Q: The target is a hemerythrin-like domain-containing protein from Betaproteobacteria: MIEWTPALSTGVALLDEHHKAIFQWLAELESATIDERTLFGVYAITRLKHYMREHFAAEEALMKAAGYPDLAAHMAEHAEFRAKLAELQLKSIGQDISIDTVRFLRGWLTNHISKTDMAYVPYLKS

The starting design is a nanobody: QVQLVESGGGLVQAGGSLRLSCAASGFTISNYVMAWFRRAPGKEREFVAAIFEDGGNTFYADSVKGRFTISRDHAKNTVSLQMNSLRPEDTAVYYCAAPKKFSLLIGRPSRWDYWGQGTRVTVSA

Co-folded model of the target and the binder:
Amino acid sequence: MIEWTPALSTGVALLDEHHKAIFQWLAELESATIDERTLFGVYAITRLKHYMREHFAAEEALMKAAGYPDLAAHMAEHAEFRAKLAELQLKSIGQDISIDTVRFLRGWLTNHISKTDMAYVPYLKS
Amino acid sequence: QVQLVESGGGLVQAGGSLRLSCAASGFTISNYVMAWFRRAPGKEREFVAAIFEDGGNTFYADSVKGRFTISRDHAKNTVSLQMNSLRPEDTAVYYCAAPKKFSLLIGRPSRWDYWGQGTRVTVSA
């Protein structure tokens, strides 16, 4: 199970807190029983969608202020994920979150935080 | 200090209605997810309903969906549970709950940090 480690620090406390919460939520979702995923499927996706909107907005503002040269590509990646979350939200109405959905969320978020986000870290430190 | 105080419980006949209230002090309820749980005789606490901090999105256990409505009053700093079409199986002690931190596992009582004392609802046949 991948967890947040200090190697993933952005150097910005707010962003690090957001990333830690995301890893905690992924661990909770993976540990949930089928009945729990059914109970909170729509709730979990709705909540994640809302949280990611706030998180991405904070990230994008800091990248813009820092003059991060690949901001547009990073924002496009964010927009693609938000569209996918909206799709998953619709699918979760009256149904549980499938294991394939859990695997997608984990894979995407882990890769985004550990790889895509790390590219902007040197620009935030200056 | 955070305190939650439930009220409004009582005896009601099947098909009747009750409105429960949870008064919060020591924090502003609009900044937190608030929930109702219940414990029937001989059973463990089970999730009933939650209301999200983000403008009142709500979530209900299947057993109460369509009959119960959770709401909040920001001015009074209270959360309410309107219970309609009550059934004998709704007989339980009802608890108001709030978390310190958000968790996706909202159906697990262990993920809620603050609890009221409970208010008893008895639904007679």
């Amino acid at each position: 199970m991948i967890e947040w480690t200090p190697a993933l620090s952005t150097g910005v406390a707010l962003l690090d807190e957001h990333h830690k919460a995301i890893f905690q939520w992924l661990a909770e979702l993976e540990s949930a029983t089928i009945d729990e995923r059914t109970l909170f499927g729509v709730y979990a996706i709705t909540r994640l969608k809302h949280y990611m909107r706030e998180h991405f907005a904070a990230e994008e503002a800091l990248m813009k202020a820092a003059g991060y040269p690949d901001l547009a590509a990073h924002m496009a990646e964010h927009a693609e994920f938000r569209a996918k979350l909206a799709e998953l939200q619709l699918k979760s109405i009256g149904q549980d979150i499938s294991i394939d959905t859990v695997r997608f969320l984990r894979g995407w978020l882990t890769n985004h935080i550990s790889k895509t986000d790390m590219a902007y870290v040197p620009y935030l430190k200056s | 200090q955070v305190q939650l105080v439930e009220s409004g419980g009582g005896l009601v006949q099947a098909g009747g209605s009750l409105r429960l209230s949870c008064a919060a002090s020591g924090f502003t309820i609009s900044n937190y997810v608030m929930a109702w749980f219940r414990r029937a005789p001989g059973k463990e606490r089970e999730f009933v309903a939650a209301i999200f901090e983000d403008g009142g999105n709500t979530f209900y256990a299947d057993s109460v969906k369509g009959r119960f409505t959770i709401s909040r009053d920001h001015a009074k700093n209270t959360v309410s549970l309107q219970m309609n079409s009550l059934r004998p199986e709704d007989t339980a002690v009802y608890y108001c709950a709030a978390p310190k931190k958000f968790s996706l596992l909202i159906g697990r009582p262990s993920r809620w940090d603050y609890w009221g004392q409970g208010t008893r609802v008895t639904v007679s046949a």

How does it sit on the target?

A: All structures here are computed, and every verdict on binding reflects a prediction about the interface rather than a measurement. Numbering is sequential along each chain, not by an antibody scheme.

The nanobody meets a mostly helical surface. In CDR2, F52 and F59 rest against target Y43, and E53 pairs with target R47. In CDR3, F102, L104 and I106 cover a patch including target W25, F40, Y43 and A44, while S103 and R111 engage target E28 and R108 reaches target E36.

Q: The first round is R108G, in CDR3. How does it compare with the parent, the best design so far?

A: It ranks lower, so the parent stays. R108 lies against target E36 and forms a salt bridge with it. Glycine can do neither, which may be why the nanobody is no longer placed with confidence.

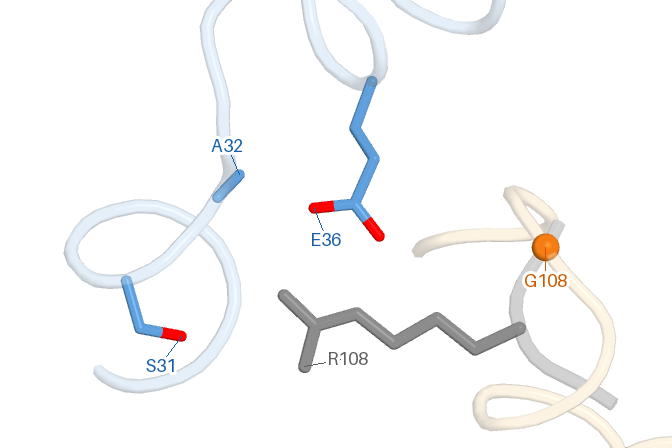
R108G near target S31, A32 and E36, with the old side chain in gray, the new in orange and target residues in blue. Each close-up shows one of several predicted models, with close polar atoms joined by dashes; some don't hold up in repeat predictions, and the text doesn't count them.

Q: What about F102W, in the same loop?

A: The edit is predicted to be neutral and is not kept. Phenylalanine touches target W25, Y43 and R47, while tryptophan retains W25 and R47. The larger ring seems to bring no net advantage.

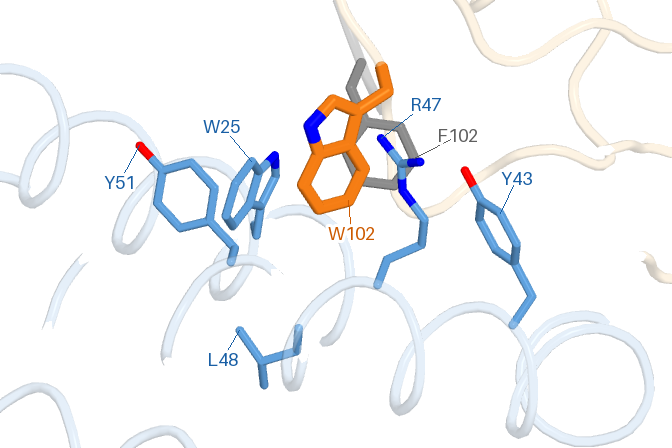
F102W with target W25, Y43, R47, L48 and Y51.

Q: And F52W, in CDR2?

A: Predicted affinity increases, and this becomes the parent. F52 leans on target Y43, whereas W52 lies against target R47, where a broad aromatic face could suit the positive charge. Binder L104 also gains contact with that arginine, and binder F102 adds a backbone hydrogen bond to target Q24.

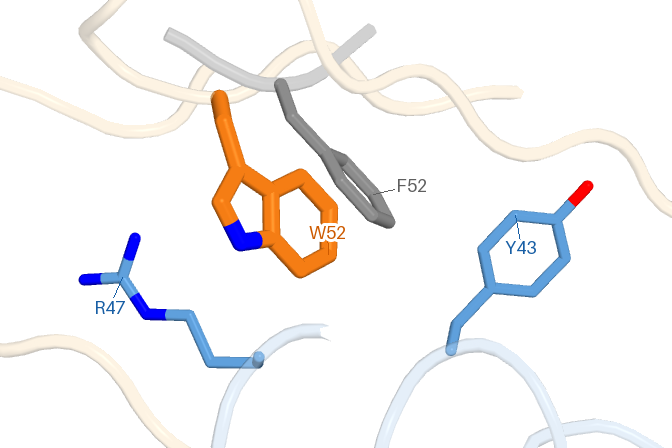
F52W beside target Y43 and R47.

Q: Next door, what does E53Y do?

A: This variant is expected to be a far weaker binder and is dropped. The salt bridge from E53 to target R47 is gone, and no reliable pose emerges. That leaves open whether the trouble is losing the acid or adding the ring.

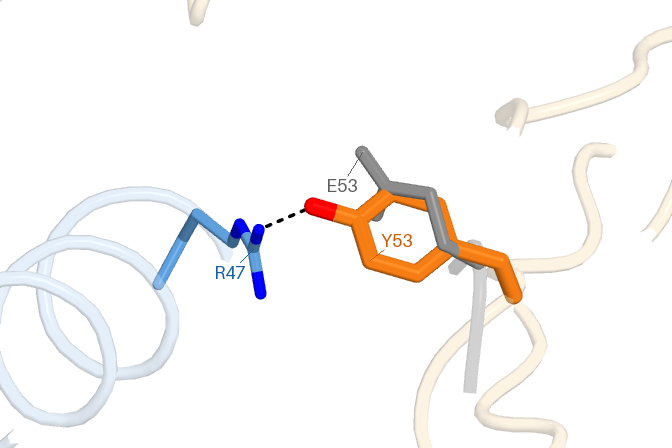
E53Y with target R47.

Q: How does V33D, in CDR1, fare?

A: It comes out ahead in the prediction and is carried forward. Valine has no consistent contact with the target, but aspartate hydrogen-bonds to target Y43 and forms a salt bridge with target R47. A short acid appears well matched to this spot, enough to outweigh binder R108 no longer packing against target E36.

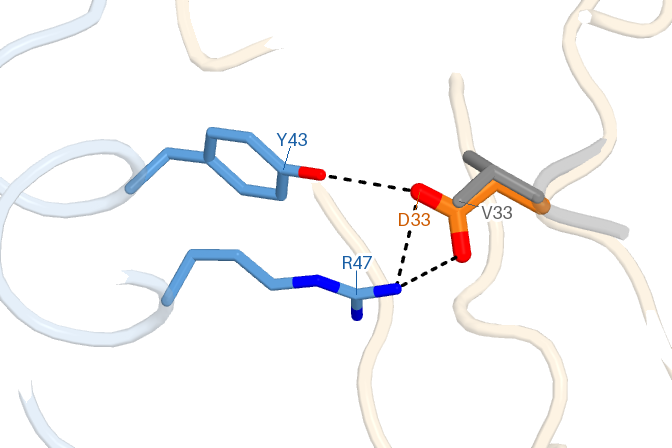
V33D alongside target Y43 and R47.

Q: Back in CDR3, what happens with I106G?

A: Predicted affinity decreases sharply, so isoleucine stays. It nestles against target F40 and Y43, and with glycine the binding mode becomes uncertain. Hydrophobic cover for those rings probably helps anchor the loop.

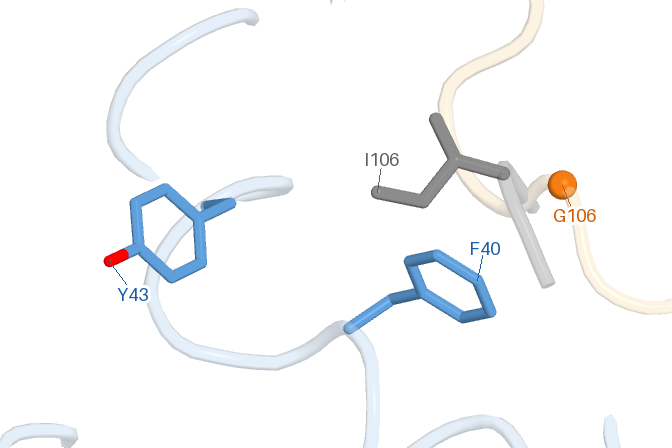
I106G next to target F40 and Y43.

Q: What does L104F give?

A: It ranks lower and is set aside. Leucine fits among target W25, L29, A44 and R47. Phenylalanine keeps most of that, along with the backbone hydrogen bond to target E28, but trades packing with target R47 for E28 and Y43. Binder F102 also loses a backbone hydrogen bond to target W25, suggesting that the ring nudges the loop out of place.

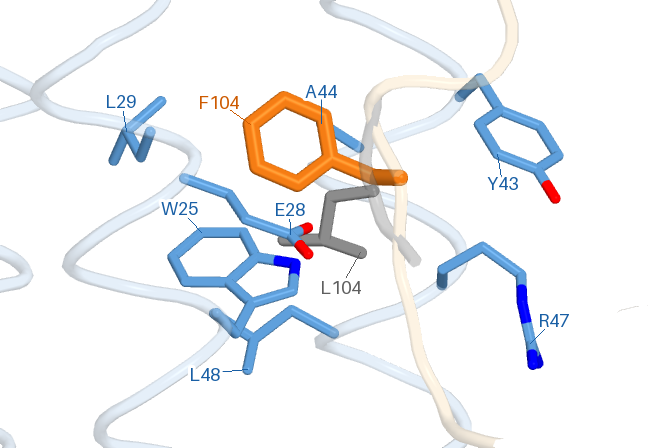
L104F among target W25, E28, L29, Y43, A44 and R47.

Q: And K101Q, also in CDR3?

A: Predicted affinity is about the same, and the parent is unchanged. Lysine and glutamine each only graze target Q24, so the charge here seems to matter little. A new contact between binder F102 and target Y51 brings no evident benefit.

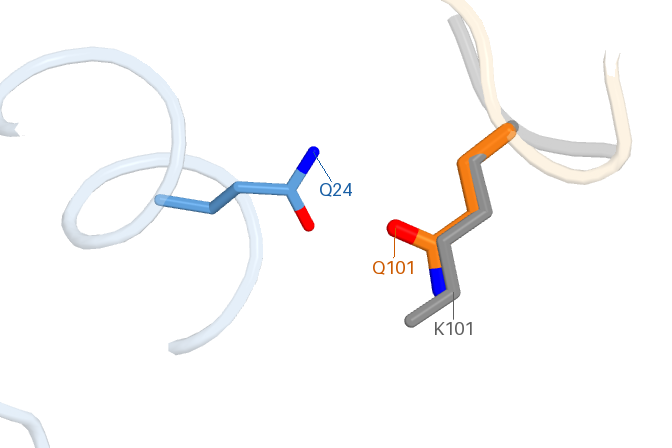
K101Q near target Q24.

Q: How does E53R turn out?

A: It is predicted to be beneficial and joins the parent. The salt bridge to target R47 disappears and R53 finds no lasting partner, though binder S103 gains a backbone hydrogen bond to target Y43. The contacts do not fully explain the gain. Binder D33 now pairs with target R47 and may make E53 dispensable. The E53Y parent lacked D33, so the two rounds are not directly comparable.

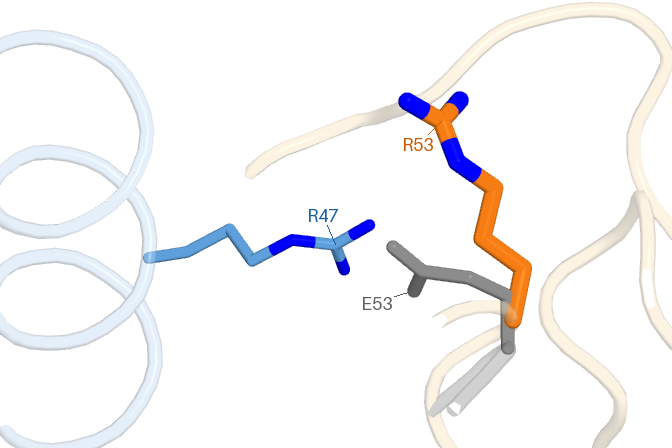
E53R with target R47.

Q: What about L104I?

A: It comes out behind in the prediction, and leucine remains. Isoleucine still meets target W25, L29 and A44 and keeps the backbone bond to target E28, but misses target R47. The bond from binder S103 to target Y43 goes too. Both replacements for L104 lose the arginine contact, so leucine's shape may matter beyond its hydrophobicity.

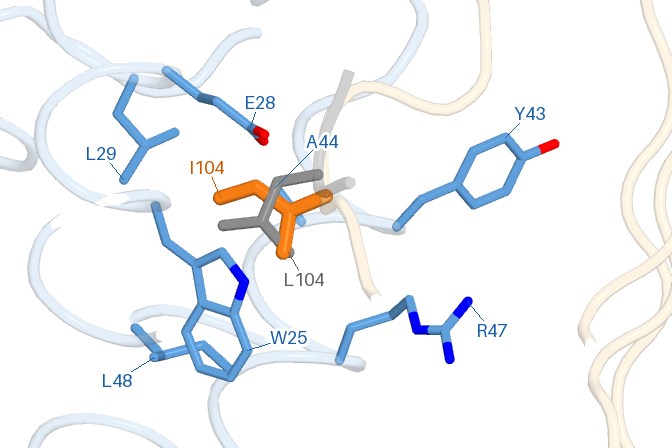
L104I among target W25, E28, L29, Y43, A44 and R47.

Q: One residue along, what follows from L105G?

A: The design ranks far lower and is discarded. L105 rests on target E28, whereas glycine merely brushes target R47 in a shifted pose. Binder R53 and F102 now reach target E54, and binder F59 meets target L39. However, binder W52 leaves target T46 and H50, and F102 loses its backbone bond to target W25. The leucine probably helps hold the whole interface in register.

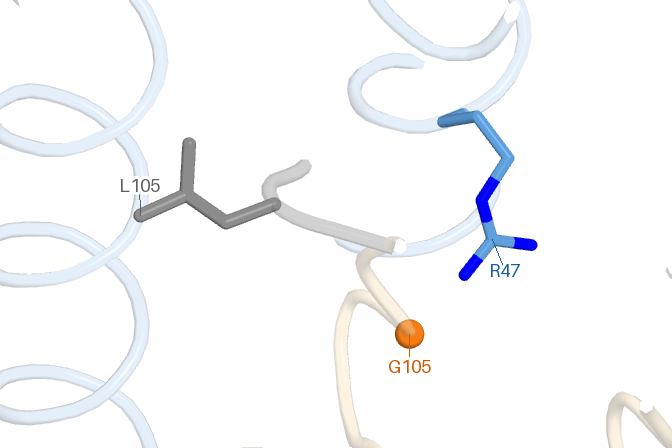
L105G near target R47, with the old binder overlaid on the new pose.

Q: And I106L?

A: The edit is predicted to be strongly deleterious and is not kept. Isoleucine sits against target F40 and Y43, yet its isomer yields no trustworthy placement. Taken with I106G, this suggests a need for isoleucine's particular shape, branched close to the backbone.

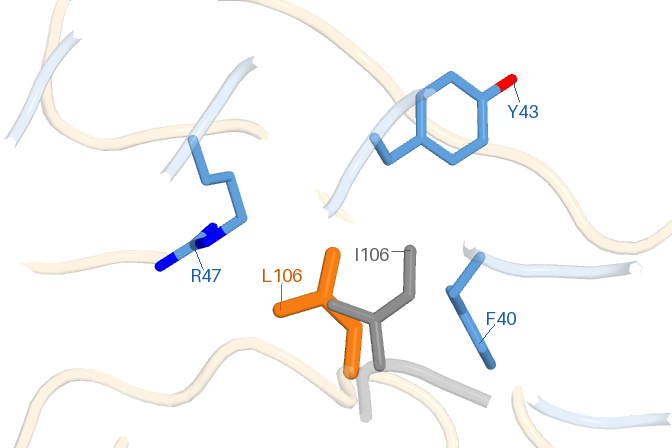
I106L with target F40, Y43 and R47.

Q: What does G107Y do in that loop?

A: Predicted affinity decreases greatly, so the parent stands. Glycine hardly reaches target F40. Tyrosine presses on target L39 and F40 and hydrogen-bonds to the L39 backbone, and binder L105 also picks up F40. But binder F59 and framework F47 lose target F40, and binder W52 loses target Y43. The new contacts seem to displace more useful ones.

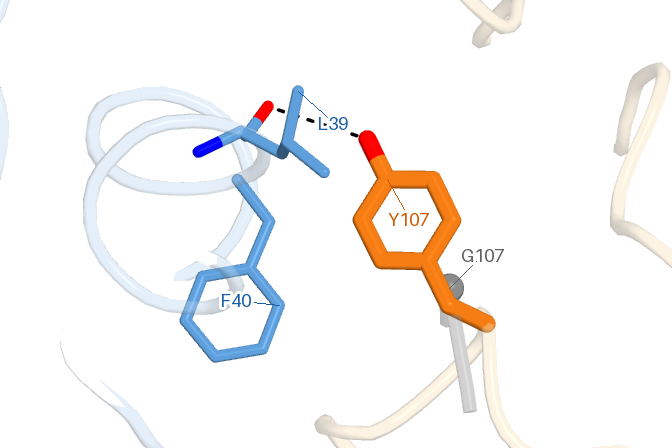
G107Y beside target L39 and F40.

Q: How about F102P?

A: This variant is expected to be a stronger binder and becomes the parent. Proline gives up the ring's packing against target W25 and R47 but preserves the backbone hydrogen bond to W25. Target Y43 gains a hydrogen bond from binder W52 and loses the one from binder S103. Since tryptophan is neutral here, aromatic bulk looks unnecessary, and proline may help by stiffening the loop.

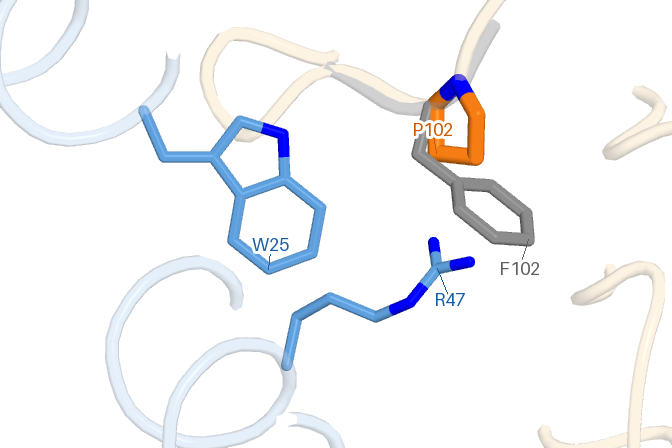
F102P with target W25 and R47.

Q: And G107R?

A: It falls far behind in the prediction, and glycine is retained. Where glycine only skims target F40, arginine lies against target L39 and F40, and binder F59 again loses its hold on F40. Two chemically different large residues give the same result, which points to crowding or a backbone shape that needs glycine.

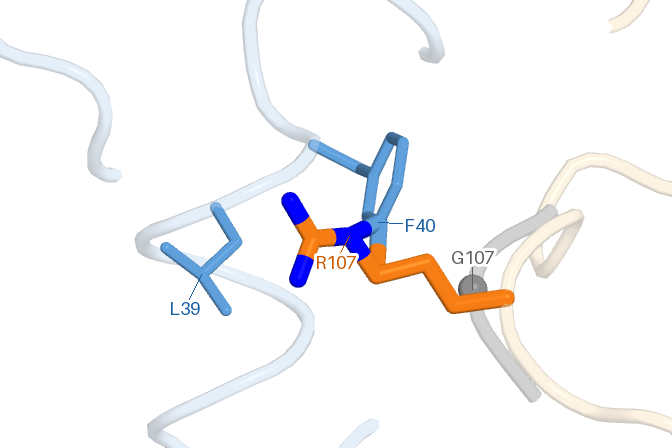
G107R beside target L39 and F40.

Q: Which design is best overall?

A: The one carrying V33D, F52W, E53R and F102P. It ranks far higher than the start, and its interface is predicted with confidence. Its sequence is: QVQLVESGGGLVQAGGSLRLSCAASGFTISNYDMAWFRRAPGKEREFVAAIWRDGGNTFYADSVKGRFTISRDHAKNTVSLQMNSLRPEDTAVYYCAAPKKPSLLIGRPSRWDYWGQGTRVTVSA

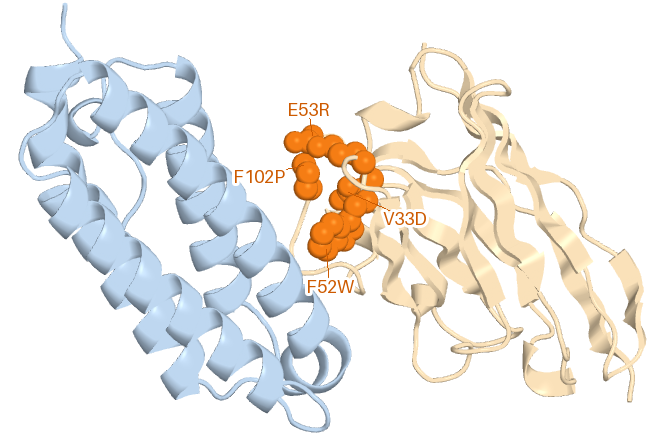
The final complex, with the target in pale blue, the binder in pale orange and side chains that differ from the start as orange spheres.

Q: So what does this target want from a binder?

A: The predictions favor a closely fitted hydrophobic stretch in CDR3: leucine at 104 among target W25, L29, A44 and R47, leucine at 105 on target E28, and isoleucine at 106 against target F40 and Y43. Around it, binder P102 offers a backbone bond to target W25, binder S103 bonds to target E28, and binder R108 pairs with target E36. Glycine at 107 appears to leave room for binder F47 and F59 on target F40.

Near target Y43 and R47, they favor a short acid at binder position 33 and tryptophan at 52. With binder D33 and D54 both pairing with target R47, arginine is preferred to glutamate at 53 despite the nearby like charge.

They disfavor glycine at 105, 106 or 108, large side chains at 107, phenylalanine at 104, and tyrosine at 53, at least without D33. Even exchanging leucine and isoleucine at 104 or 106 lowers predicted affinity.